A minibinder against a bacterial ABM domain-containing protein

The target was a bacterial protein containing an ABM (antibiotic biosynthesis monooxygenase) domain.

Target sequence: MITITAVIRAKPGHEATMRDALVAVAAHVAANEPETIGFFISQSETEPGLFTTYERFTDQAAMDRHNTSAPVATFFGIAKPILDGEVILVTSQEVSATLR

Starting binder, 91 residues: SPLLKLTQEYLLDGVDAYVEAMVEVYKKSPDFTDDELLESFIDMYRYFSGYMEDRAFKKEFIERAIERLKGKVDEELVEEIYDALMEELNQ

Predicted complex (target, then binder):
């Protein structure tokens, strides 16, 4: 199981655009990526421009398929000009999970 | 391999989607400069090149991006972006 944790900040005034762009990726994942077994997006309550993602893939091929998909490319194009700073992105091997 | 072929098809669809999104942002965002558009295309290539091993396909990817960009921004800017992407390929 491979995971991605990302921290993404939108410039002030672009919070809704960033949220909608992230949600569009999530919609594609839900409809088309059964091997992406978790795709979680959160928005900070105290910093509305701050978003985090937590993504779970069955293997490297699943992650590569997601990362090279057209919806992710569209997200990249929308998000780039409205980023506030750099994206923090960590790719990891999942070492523990508790799901209810 | 079937996975390699699927990834290449995804990448060509991906560059089409990227260029469409970036052109829209470039035209509608007065703060978004020509240099920022250039840097965005370089960043896009660097991101996707990690999924490409074949130099001929990397070149095809670049040419696809330029084909989709032509006629949407100034020709001099298209040429500048092409030259920058080819420089990245030749590193």
């Amino acid at each position: 199981m491979i995971t991605i944790t990302a921290v993404i900040r939108a410039k002030p005034g672009h919070e809704a655009t960033m949220r909608d762009a992230l949600v569009a990726v999530a919609a594609h994942v839900a409809a088309n990526e059964p091997e992406t077994i978790g795709f979680f997006i959160s928005q900070s309550e105290t910093e509305p421009g701050l978003f985090t993602t937590y993504e779970r893939f069955t293997d490297q091929a699943a992650m590569d398929r997601h990362n090279t998909s057209a919806p992710v490319a569209t997200f990249f194009g929308i998000a780039k000009p409205i980023l506030d700073g750099e994206v923090i992105l960590v790719t990891s091997q999942e070492v523990s999970a508790t799901l209810r | 391999s079937p996975l390699l072929k699927l990834t290449q098809e995804y990448l060509l669809d991906g560059v089409d989607a990227y260029v469409e999104a970036m052109v829209e942002v470039y035209k509608k965002s007065p703060d978004f400069t020509d240099d920022e558009l250039l840097e965005s295309f370089i960043d896009m290539y660097r991101y996707f090149s990690g999924y490409m091993e074949d130099r001929a396909f990397k070149k095809e990817f670049i040419e696809r991006a330029i084909e989709r960009l032509k006629g949407k921004v100034d020709e001099e800017l298209v040429e500048e972006i092409y030259d920058a992407l080819m420089e990245e390929l030749n590193q």

The site was a mostly helical stretch of the target from D64 to P81, faced by the binder's first two helices. All structures and outcomes here were computed rather than measured, with designs judged at the interface. Each step was made on the current lead and compared with it.

Step 1. D43Q, in helix 2, gave a large predicted loss and was dropped. D43 had formed a salt bridge with target K80, and the variant could not be placed reliably. Glutamine is polar but neutral, so the missing charge was the likely cause.

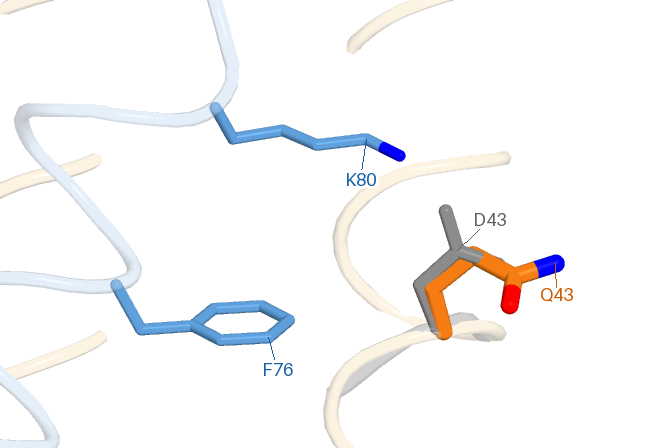
D43Q overlaid on the earlier pose by target F76 and K80, with the old side chain gray, the new orange and target residues blue. The close-ups each come from a single predicted structure, whose polar contacts are dashed; some don't hold up in repeat predictions, and the text doesn't count them.

Step 2. L4I/Y18D/F32Y came out far ahead in the prediction and became the current lead. In helix 1, Y18 had covered target A73, F76 and G77, whereas D18 reached only A73. Loop residue 32 stayed against target P81, position 4 still had no steady partner, and binder F48 moved from target A73 to T68. These contacts did not explain the gain, and no swap could be credited alone.

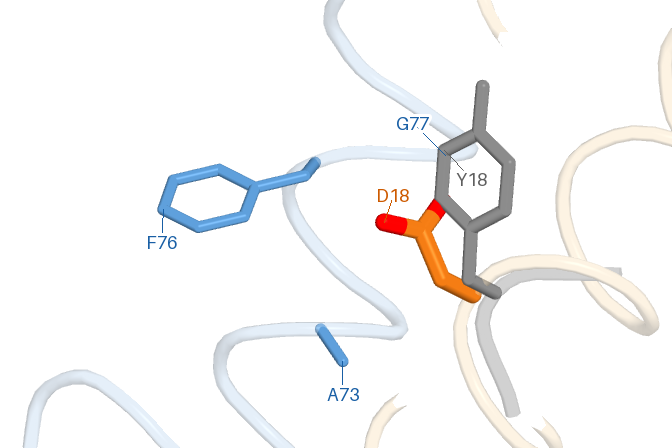
Y18D beside target A73, F76 and G77.

Step 3. L11P/S40H was computed to be unfavorable and was discarded. Position 11 lost its hold on target T68, and the pose shifted, leaving H40 in helix 2 grazing target A73, T74 and G77 where serine had grazed K80. Proline may have distorted helix 1, though the larger histidine could also have contributed.

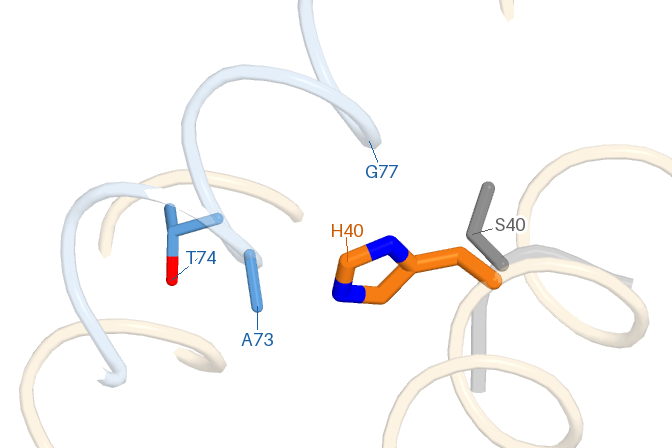
S40H near target A73, T74 and G77, with the old binder overlaid on the new pose.

Step 4. With A17L/Y47F/Y51N, the modelled interaction got much weaker, and the lead stood. No dependable pose emerged. Previously, A17 had rested on target A70, Y47 had hydrogen-bonded to the backbone of target N67, and Y51 had lain against target D64 and T68. Added bulk, a missing hydroxyl or a lost ring could each have mattered.

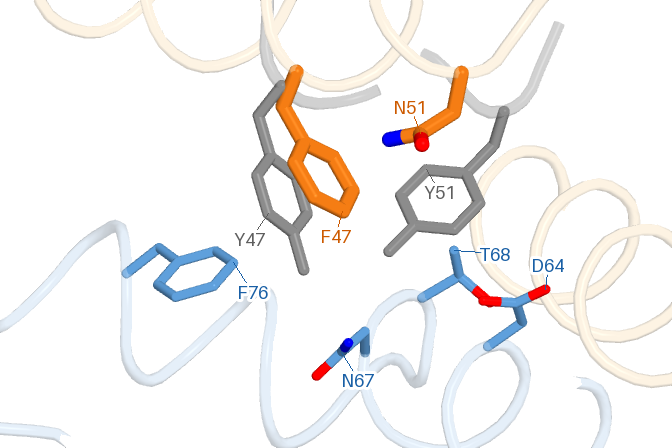
Y47F/Y51N overlaid on the earlier pose by target D64, N67, T68 and F76.

Step 5. D18F came out behind in the prediction and was not kept. The ring met target F76 and G77 instead of A73, while binder F48 moved from target T68 back to A73. A nonpolar ring looked suited to this patch, so the contacts offered no clear reason for the loss.

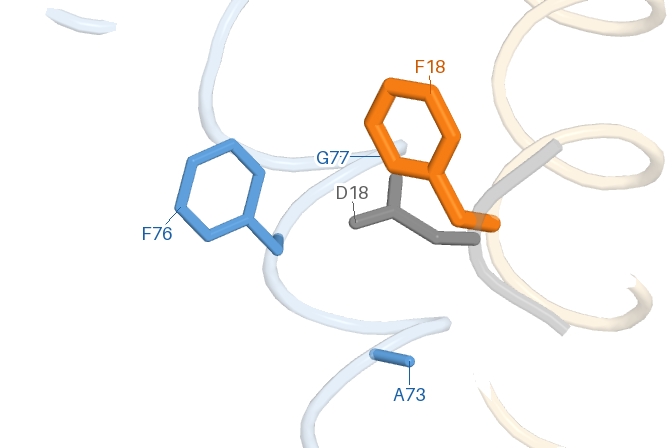
D18F beside target A73, F76 and G77.

Step 6. D18Y/A21S was a predicted loss, leaving the lead unchanged. Y18 regained target F76 and G77, and S21 added a hydrogen bond to the backbone of target T74 while keeping alanine's contacts. Crowding, or the cost of burying a hydroxyl, may have outweighed these additions.

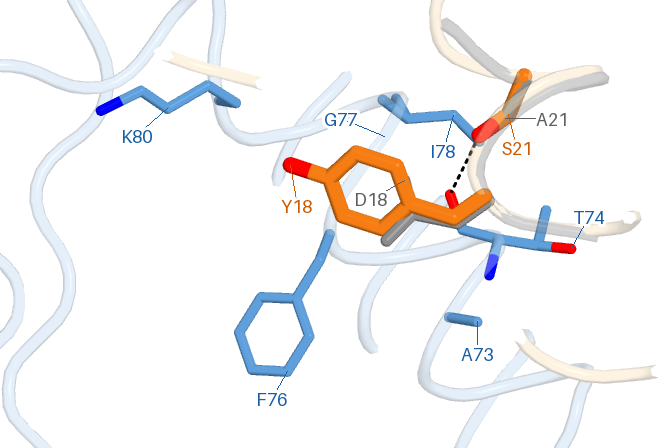
D18Y/A21S with target A73, T74, F76, G77, I78 and K80.

Step 7. L6F, early in helix 1, was computed to be strongly unfavorable and was dropped. Leucine had no lasting target contact, and phenylalanine only brushed target R65. So small a difference at the interface did not account for the result.

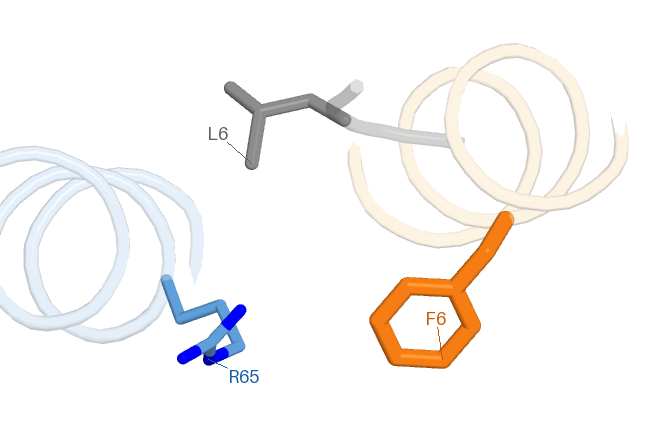
L6F near target R65, with the old binder overlaid on the new pose.

Step 8. Y10Q/D18F fell far behind in the prediction and was set aside. Y10 had leaned on target R65 and D18 on target A73, but the variant found no convincing placement. Since D18F alone had cost less, removing the Y10 ring probably added to the damage.

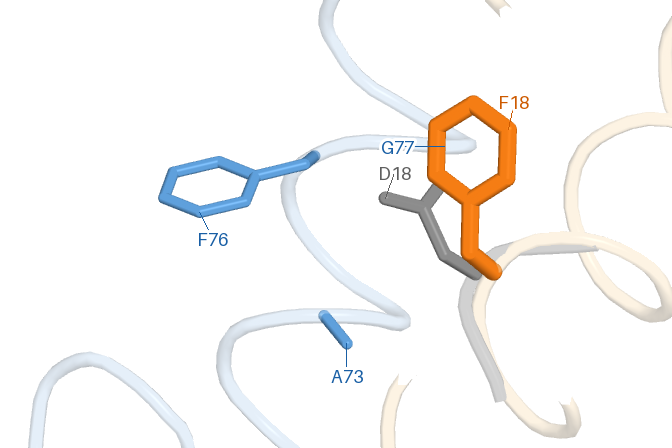
D18F overlaid on the earlier pose by target A73, F76 and G77.

Step 9. M22S, in helix 1, brought a predicted gain and was carried forward. Both side chains only skimmed target G77, but elsewhere binder I4, L6 and F48 picked up target A61, T68 and A73, respectively. The smaller residue may have let the helices settle more closely onto the site.

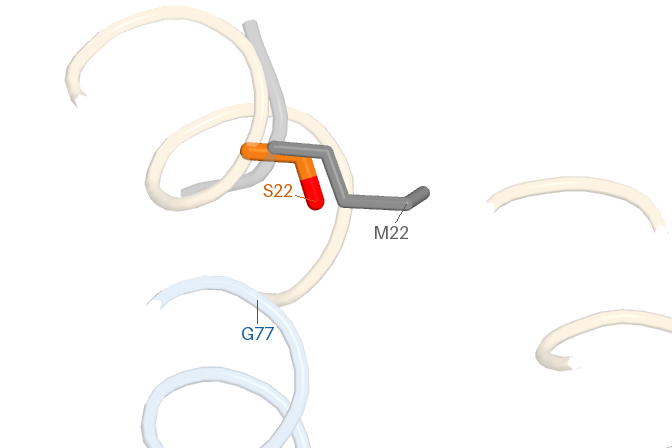
M22S beside target G77.

Step 10. I4F/L11Q/F48Y made the modelled interaction much weaker and was rejected. In the lead, I4 touched target A61, L11 target T68, and F48 target T68 and A73; the variant had no trustworthy pose. Extra bulk or polarity at these largely nonpolar contacts was a plausible cause.

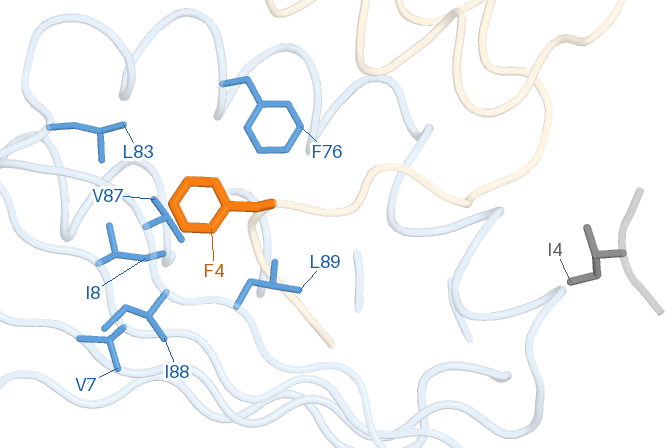
I4F overlaid on the earlier pose, with target V7, I8, F76, L83, V87, I88 and L89.

Step 11. A17L alone produced a large predicted loss and was discarded. Alanine had fitted against target A70, and with leucine the binder could not be positioned with confidence. The helices probably passed too closely there for a large side chain, which may also have contributed in step 4.

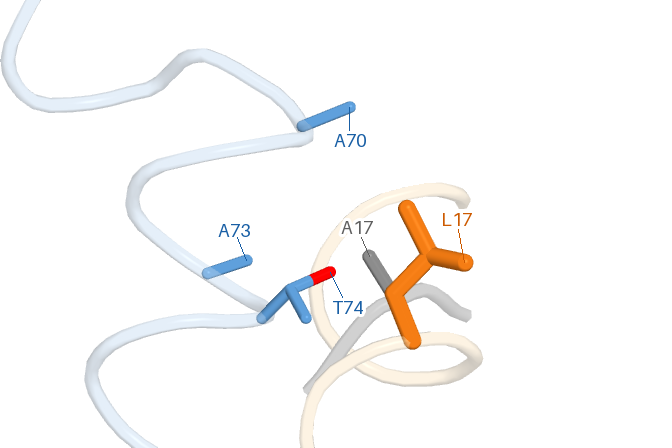
A17L with target A70, A73 and T74.

Step 12. L11F/S22M/L37F was computed to be highly unfavorable, so the lead held. F11 kept leucine's contact with target T68, M22 pressed on target G77, and position 37 remained off the interface. Restoring methionine undid the swap from step 9, but its share of the loss could not be separated from that of the two rings.

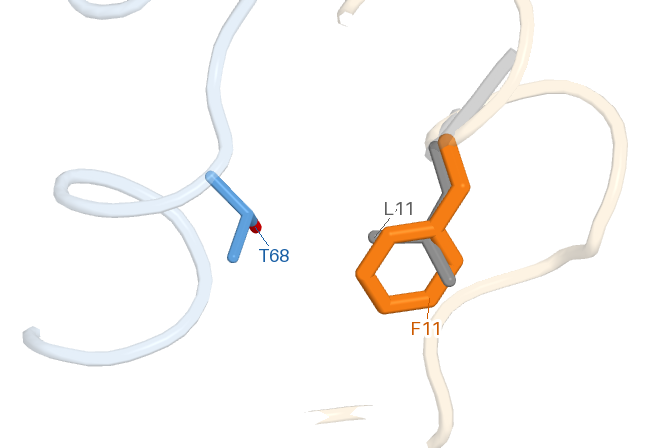
L11F beside target T68.

Step 13. With D18F/S40D, the modelled interaction got stronger, giving a new lead. F18 extended from target A73 across F76 and G77, D40 settled against target K80, which serine had only grazed, and binder D43 gained target F76. A second carboxylate plausibly suited the lysine. Because D18F had lost in step 5, the ring may have needed S22 or D40, or D40 may simply have outweighed its cost.

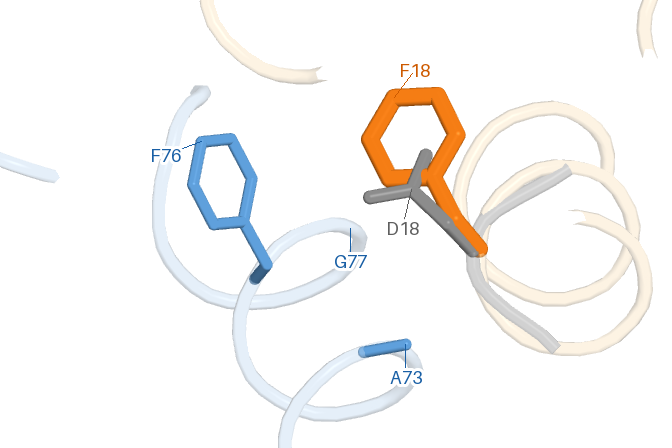
D18F with target A73, F76 and G77.

Step 14. P2K/F48M came out about level in the prediction and was not adopted. Position 2, in the opening loop, had no steady target contact either way. In helix 2, M48 kept target T68 but gave up A73, and binder V25 lost target I78. Methionine seemed to stand in for the ring here.

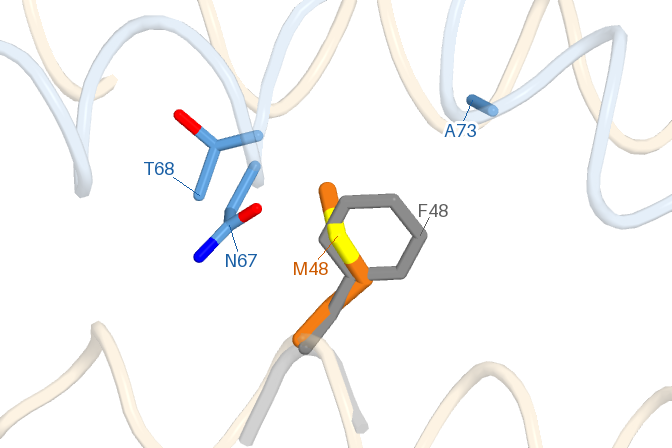
F48M beside target N67, T68 and A73.

Step 15. Y10Q/G14V/S29I left the prediction essentially unchanged, and the lead stayed. Q10 lost tyrosine's backbone hydrogen bond to target R65 and its packing on target R65, T68 and S69, while V14 and I29 made only glancing contacts. Binder L11, V25 and F48 also lost contacts. New hydrogen bonds from the backbone of binder S1 and L3 to target Q60 and D64 may have compensated.

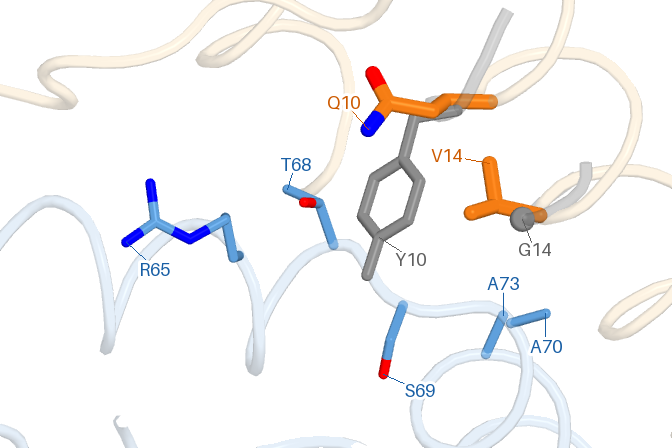
Y10Q/G14V with target R65, T68, S69, A70 and A73.

Step 16. F48M alone was a large predicted loss and was dropped. The binder took a different pose, with M48 on target T74 instead of T68 and A73. The ring may have helped fix the orientation, although the contacts did not explain why the same swap was tolerated alongside P2K.

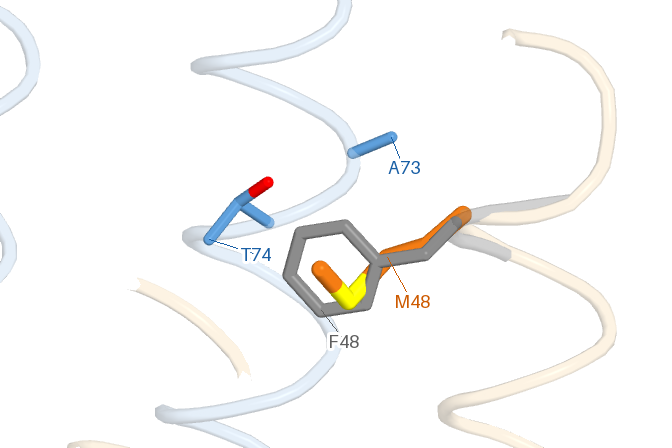
F48M near target A73 and T74, with the old binder overlaid on the new pose.

The best design came from step 13 and carried L4I/Y18F/M22S/F32Y/S40D relative to the start. It came out far ahead of the starting binder in the prediction, with a confidently modelled interface.

Final sequence: SPLIKLTQEYLLDGVDAFVEASVEVYKKSPDYTDDELLEDFIDMYRYFSGYMEDRAFKKEFIERAIERLKGKVDEELVEEIYDALMEELNQ

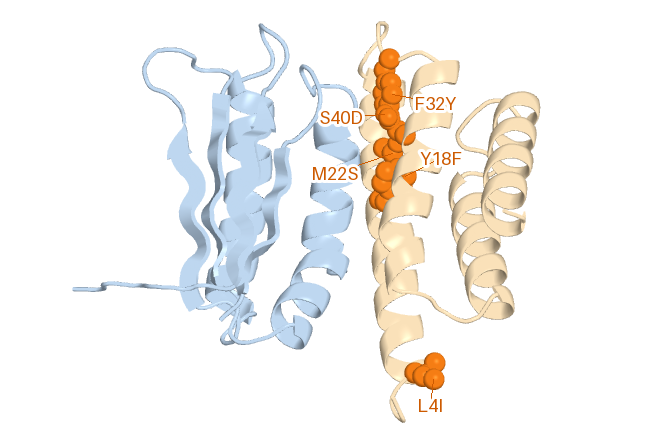
The final complex, with the target pale blue, the binder pale orange and side chains changed from the start as orange spheres.

Overall, the predictions favored close nonpolar packing along the target helix, with negative charge beside target K80 from binder D43 and probably D40. Binder Y10, L11, F48 and Y51 surrounded target T68, and the tyrosines at 10, 47 and 51 supplied hydrogen bonds to target R65 or N67. Binder F18, M44 and Y47 covered target F76, while V25 and Y32 met target P81. The value of a ring at 18 remained uncertain, as aspartate had beaten it in an earlier background.

Small side chains were favored where helix 1 faced target A70 through G77: alanine at 17, serine over methionine at 22, and possibly alanine at 21. The predictions argued against neutralizing binder D43, enlarging A17 or L6, or replacing F48 and, less certainly because other swaps came along, against altering L11 or removing the tyrosines at 10, 47 and 51.